# Designing a minibinder against a PIN family toxin

The target is a putative toxin-antitoxin system toxin component of the PIN family.

Target sequence: MIRAVIDTNIIISGLFWRGLPKQVFEAVIEGRFVALTSQALLDELYDALNQNKFAANFAAIEMTADRFMNRYGTIVEQVESSEVPFDVIRDPKDRAVLGCAIGGNADCIVSGDKDLLVLKSYEGIPILTAAQFLQRLEET

Starting binder sequence: DRERVRELLKFVLRYFKENGIDTNILDILVTFFDFQDFLEKYEKRGIKLTLEEQKALFEEFVERYYR

Predicted complex (target, then binder):
Amino acid sequence: MIRAVIDTNIIISGLFWRGLPKQVFEAVIEGRFVALTSQALLDELYDALNQNKFAANFAAIEMTADRFMNRYGTIVEQVESSEVPFDVIRDPKDRAVLGCAIGGNADCIVSGDKDLLVLKSYEGIPILTAAQFLQRLEET
Amino acid sequence: DRERVRELLKFVLRYFKENGIDTNILDILVTFFDFQDFLEKYEKRGIKLTLEEQKALFEEFVERYYR
Repeated sequence: MIRAVIDTNIIISGLFWRGLPKQVFEAVIEGRFVALTSQALLDELYDALNQNKFAANFAAIEMTADRFMNRYGTIVEQVESSEVPFDVIRDPKDRAVLGCAIGGNADCIVSGDKDLLVLKSYEGIPILTAAQFLQRLEET
Repeated sequence: DRERVRELLKFVLRYFKENGIDTNILDILVTFFDFQDFLEKYEKRGIKLTLEEQKALFEEFVERYYR
């Protein structure tokens, strides 16, 4: 079964909106691949979900970031992250994605972030857009 | 267990699709989390439900409490 790290923005987009990120999240639920996370990525997701721009969406359905995170671990697999050198990529959030992929023995990384995508791969782990990833799932 | 939770969530997603309930993933997860909270009341009373019983109960849960 494919093991993939999904960057935080794709997770968030999949939760709130339609499109390819939603299909990625549906594939996690359907068990078509294993979504990997780490403590750093969980912390990033928590911080993002607490931003004021999502407050109205959460209030409308009586959800909180705390409630969501308490259950989210049953949907994803948490792994120990590996250290990624500062000179690989400057953004610590992008390094967290790479570290999770290495530490979790990921088959690929799914991201819309230009700084990650320009690498094309990291230590043999391909970095894919949501579209490329969904195509890969259909071929397997 | 974790596999039980995954199978139940997969069923919930399929239920929404088959019944033409077009919504975002967050709404589906909220419904599922509310249902998990509901099921925990059975656990606190020592009542064990099979997966098939949980699926049937979900359909009743949605009909009574969310529609």

All structures and binding effects described here are computed, and none has been measured.

## Nonpolar side chains on the binder's helices

Our model suggests that L9F severely hinders recognition of the target. L9, on the binder's first helix, packs against the target's I29 and I75, but the mutant has no reliably placed complex. A rigid aromatic ring may be too bulky for the space leucine fills.

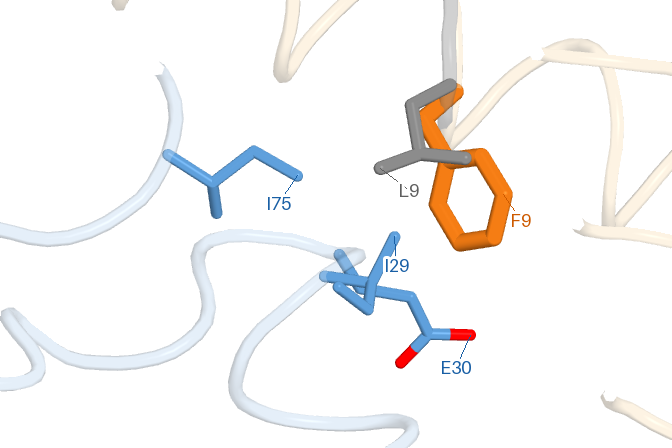
L9F near target residues I29, E30 and I75, with the old side chain gray, the new one orange and the target's residues blue. Throughout, dashed lines are the polar contacts of just the one model drawn; some don't hold up in repeat predictions, and the text doesn't count them.

Here's the takeaway for I25D: predicted binding deteriorates sharply. I25, on the binder's second helix, nestles among the target's G14, L15, K22, F25 and I29. With aspartate, the model cannot settle on a binding arrangement. Burying a charge in this largely nonpolar patch is probably costly, even with K22 nearby.

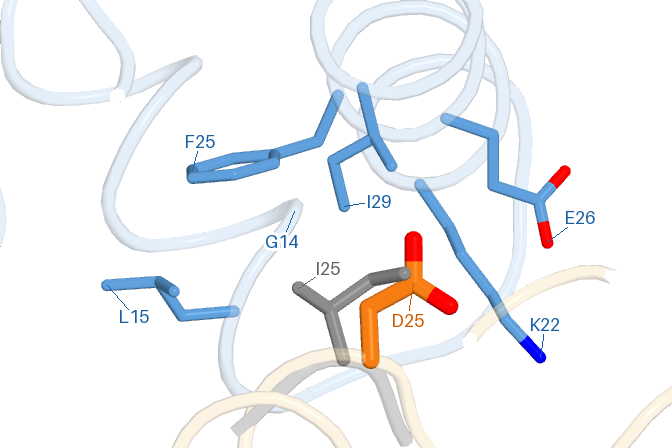
I25D, overlaid on the earlier design's pose, with target residues G14, L15, K22, F25, E26 and I29.

According to the prediction, F33T makes the binder much worse at holding the target. F33, further along the second helix, lies against the target's M63, F68 and R71, whereas threonine reaches only R67. The binder's D34 and D37 also lose salt bridges, to R67 and R71 respectively. New backbone hydrogen bonds appear elsewhere, but apparently cannot make up for the missing ring.

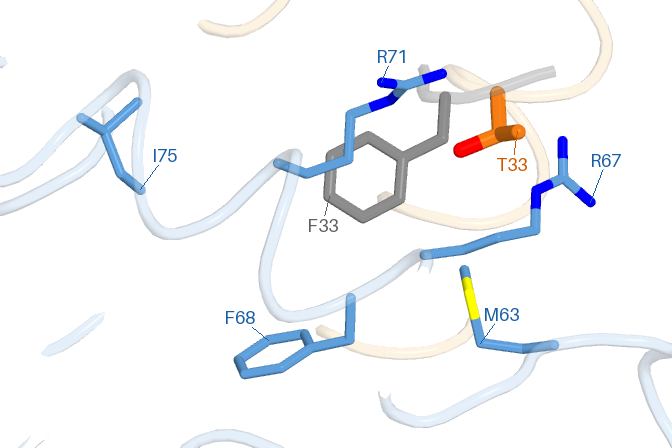
F33T with target residues M63, R67, F68, R71 and I75.

## Around the edges of the interface

The predicted affinity of the D34N mutant, set against the working design, comes out even. The binder's D34 forms a salt bridge with the target's R67, and asparagine replaces it with a hydrogen bond, alongside some shifts in packing. A neutral polar partner seems sufficient here. The starting sequence remains the working design.

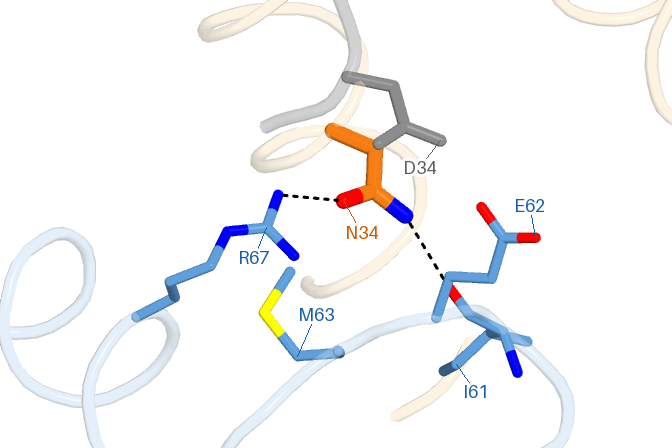
D34N with target residues I61, E62, M63 and R67.

Our model suggests that R2K has little effect on recognition of the target. Near the start of the binder, R2 hydrogen-bonds to the backbone of the target's V76. Lysine keeps that bond, adds one to the G73 backbone and rests against T74. Either long, positive side chain appears to serve, and the substitution is not kept.

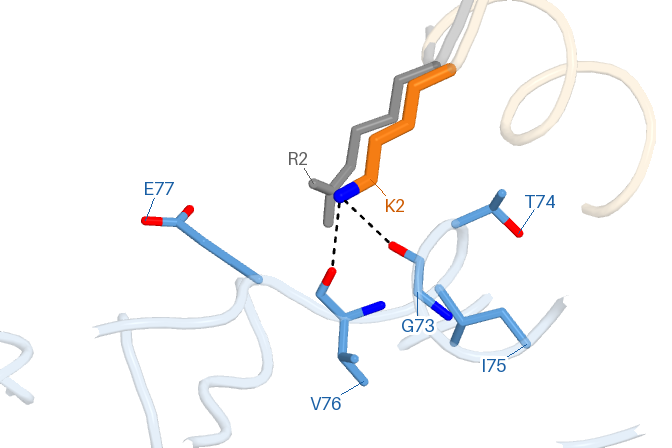
R2K beside the target stretch from G73 to E77.

For V5S, the takeaway is that predicted binding improves. V5, on the binder's first helix, only grazes the target's T74, and serine makes no lasting contact. Elsewhere, the binder's L29 gains packing against F68, Q36 trades packing on R71 for a hydrogen bond, and E40 loses its salt bridge to R71. The smaller residue may let the helices settle differently, though its own contacts do not explain the gain. The V5S mutant becomes the working design.

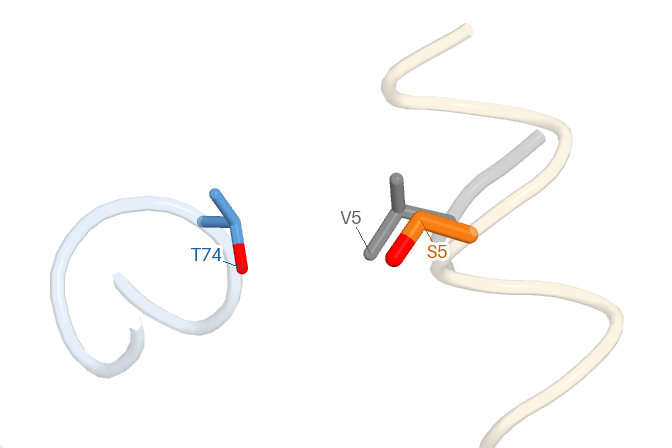
V5S beside target residue T74.

According to the prediction, N24M leaves the binder no better or worse at holding the target. N24, in the loop between the binder's first two helices, packs against the target's F16 and hydrogen-bonds to its backbone. Methionine retains only the packing, while the binder's D22 gains a salt bridge to the target's K22. The lost bond may be dispensable or offset by such changes. N24 stays.

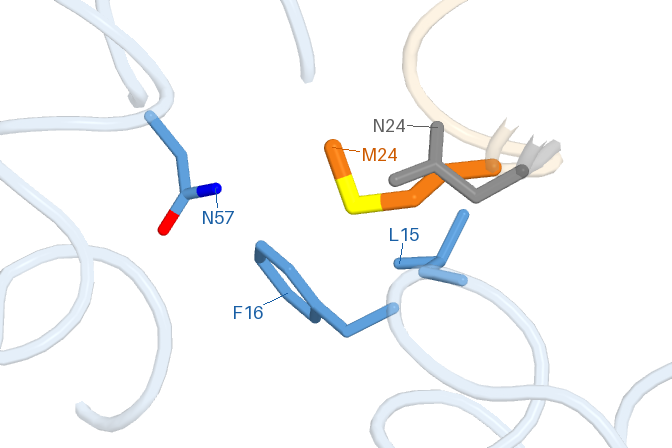
N24M with target residues L15, F16 and N57.

## The aromatic site and the backbone-binding arginine

Set against the working design, F33Y comes out behind in predicted affinity. Tyrosine still touches the target's M63 and R71, and adds packing on R67 and a backbone hydrogen bond with R71. However, it loses F68, and the binder's L9 loses I75. The added hydroxyl may keep the ring from sitting where phenylalanine does.

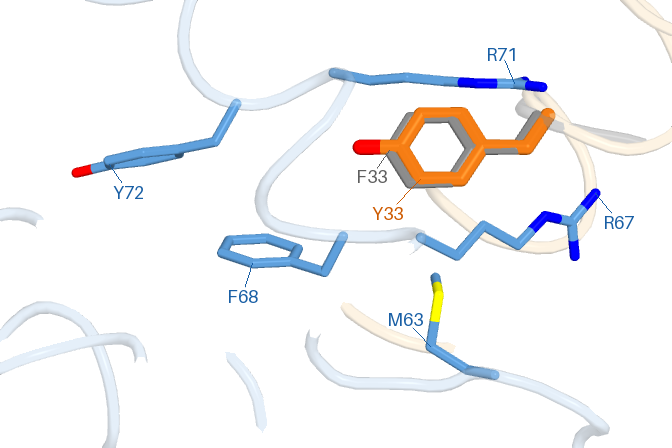
F33Y with target residues M63, R67, F68, R71 and Y72.

Our model suggests that R6Y greatly weakens recognition of the target. In the working design, R6 reaches from the first helix to hydrogen-bond with the backbone of the target's V28 and I75. Tyrosine merely leans on I75. The binder's L9 also loses its I75 contact, and I25 loses a backbone hydrogen bond with L15. A ring seems a poor replacement for arginine's flexible reach and hydrogen-bond donors.

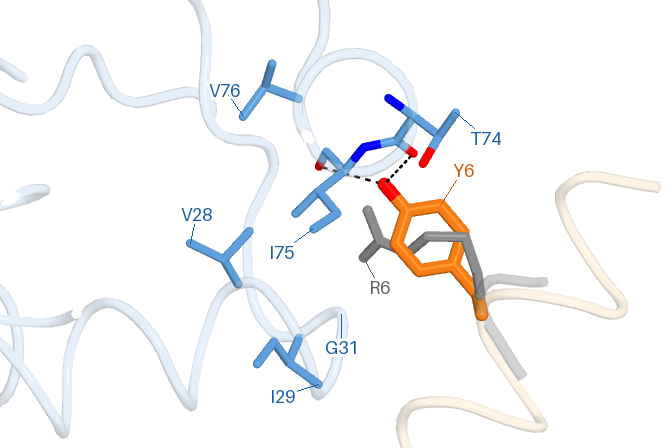
R6Y with target residues V28, I29, G31, T74, I75 and V76.

With F33V, the message is that predicted binding deteriorates steeply. Phenylalanine's contacts with the target's M63, F68 and R71 give way to a complex the model cannot place with confidence. Valine is nonpolar but short and branched like threonine, so greasiness alone seems insufficient. Taken with tyrosine, these results suggest a need for a large ring without a polar tip.

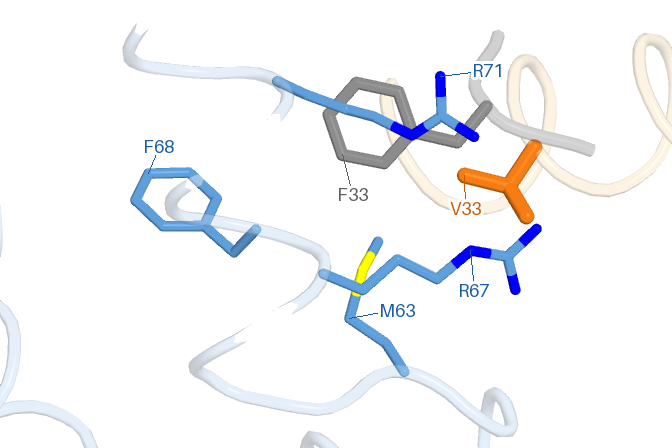
F33V with target residues M63, R67, F68 and R71.

## The connecting loop and the first helix

According to the prediction, D22L makes the binder worse at holding the target. D22, in the binder's loop, forms a salt bridge with the target's R18, which leucine hardly brushes. The likely cost is the loss of a charge pair with almost no packing in return.

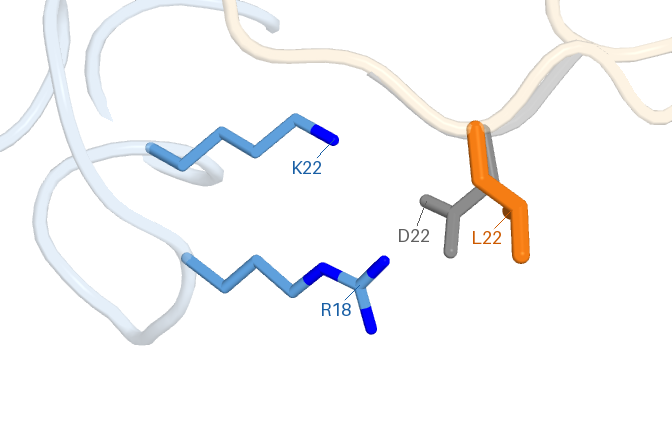
D22L with target residues R18 and K22.

The computed affinity of R6V falls far behind that of the working design. Arginine's hydrogen bonds to the target's V28 and I75 backbone disappear, and valine makes only glancing contact with T74 and I75. On the binder's second helix, L26 and V30 lose M63, and F33 loses F68, despite some new contacts. Both a large and a small replacement now fare badly, which points to arginine's hydrogen bonding as the important feature.

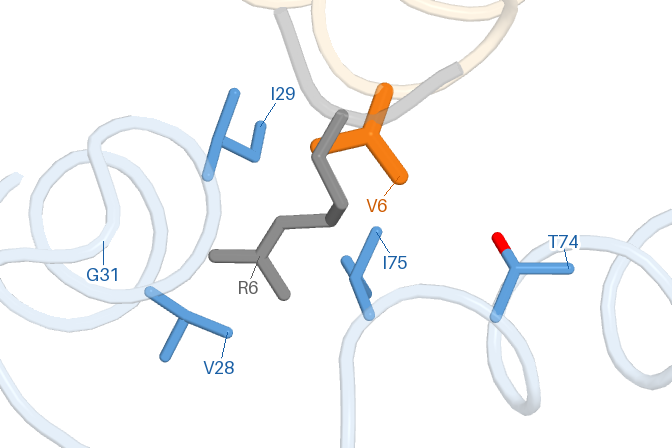
R6V with target residues V28, I29, G31, T74 and I75.

Our model suggests that K10W strongly hinders recognition of the target. The binder's K10 lies along the target's E30 and hydrogen-bonds to its backbone. Tryptophan keeps the packing but loses the bond. It also removes a positive charge beside an acidic residue, which may help explain so large a drop from so small a change in contacts.

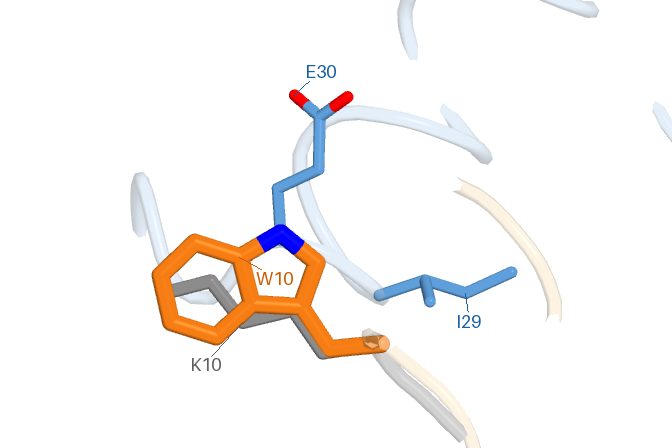
K10W with target residues I29 and E30.

## The leucines facing the target

Here's the takeaway for L29V: predicted binding deteriorates substantially. L29, on the binder's second helix, packs against the target's F25 and F68, while valine touches I75 instead. Neighboring contacts shift too, with the binder's N24 losing its hydrogen bond to F16 and I25 losing G14. Valine is probably too short to span the aromatic pair, and it is generally less comfortable in a helix.

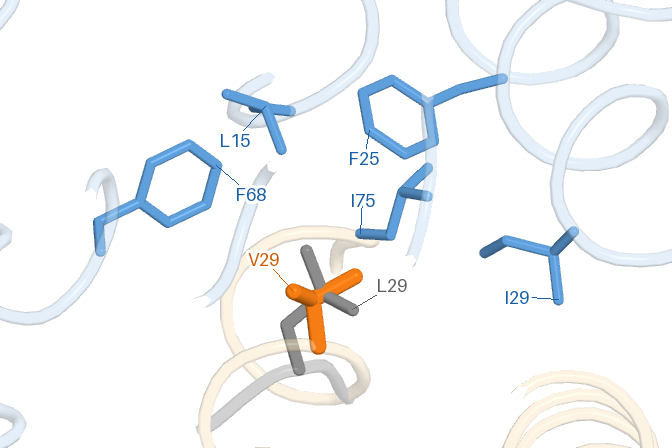
L29V with target residues L15, F25, I29, F68 and I75.

According to the prediction, L9F, now made alongside the retained V5S, leaves the binder far worse at holding the target. Leucine packs against the target's I29 and I75, and with phenylalanine there is again no dependable pose. The smaller residue one helical turn away apparently does not make room for the ring.

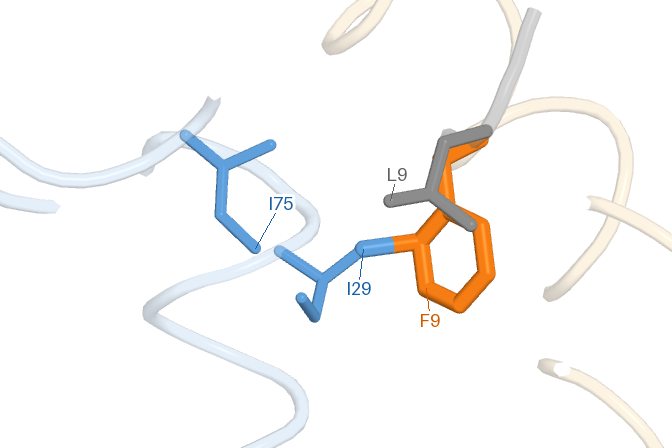
L9F with target residues I29 and I75.

The predicted affinity of the L26K mutant, set against the working design, comes out ahead. The binder's L26 packs against the target's F16, F58, I61 and M63. Lysine gives up F58 and M63, keeps F16 and I61, and both packs against and hydrogen-bonds to N57. The backbone hydrogen bond with L15 survives. Elsewhere, the binder's R6 gains contact with T74, D22 with K22, and F33 with R67. Lysine plausibly suits this border site because its carbon chain covers nonpolar surface while its amine reaches a polar partner. L26K is carried forward.

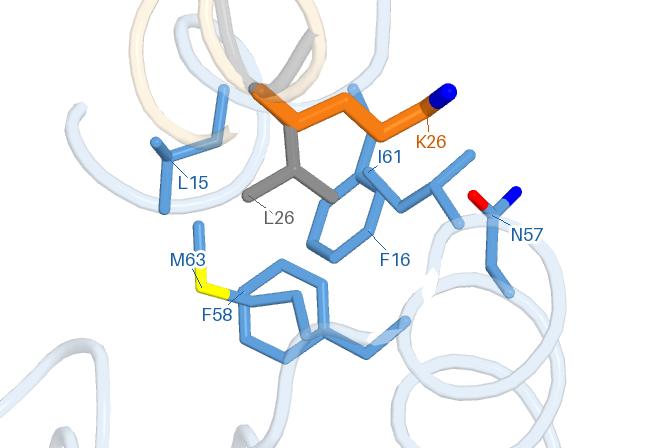
L26K with target residues L15, F16, N57, F58, I61 and M63.

## The interface as a whole

The best design overall is V5S+L26K. It is predicted to bind far better than the starting design, with a confidently modelled interface.

Final binder sequence: DRERSRELLKFVLRYFKENGIDTNIKDILVTFFDFQDFLEKYEKRGIKLTLEEQKALFEEFVERYYR

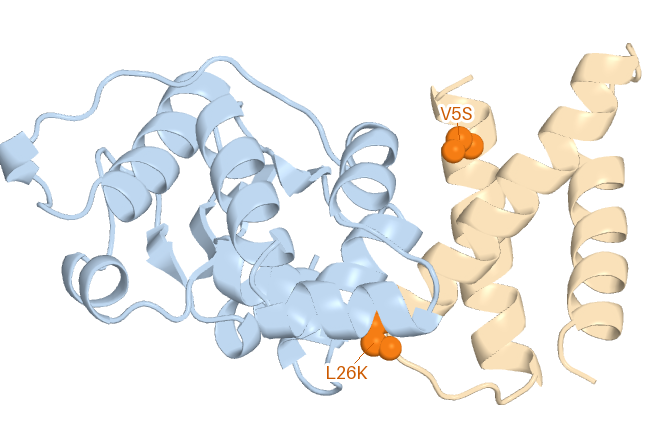
The final complex, with the target pale blue, the binder pale orange and the side chains that differ from the start as orange spheres.

The predictions favor a closely fitted nonpolar center. On the binder, that means leucine at 9 against the target's I29 and I75, isoleucine at 25 against L15 and F25, leucine at 29 across F25 and F68, and phenylalanine at 33 against M63, F68 and R71. They argue against a ring at 9, a negative charge at 25, a shorter branched side chain at 29 or 33, and a hydroxyl on the ring at 33.

Around that center, they favor polar side chains that reach specific partners: the binder's R6 for the target backbone around V28 and I75, K10 for E30, D22 for R18, and K26 for N57. The nonpolar or aromatic replacements tried at 6, 10 and 22 all lower predicted binding. The binder's K17 and D37 also keep salt bridges, to E26 and E30 and to R67 and R71 respectively, though neither position was varied.

At binder position 5, serine is preferred to valine, probably for indirect reasons. The model leaves more freedom at positions 2, 24 and 34, where lysine, methionine and asparagine respectively do about as well as the original residues.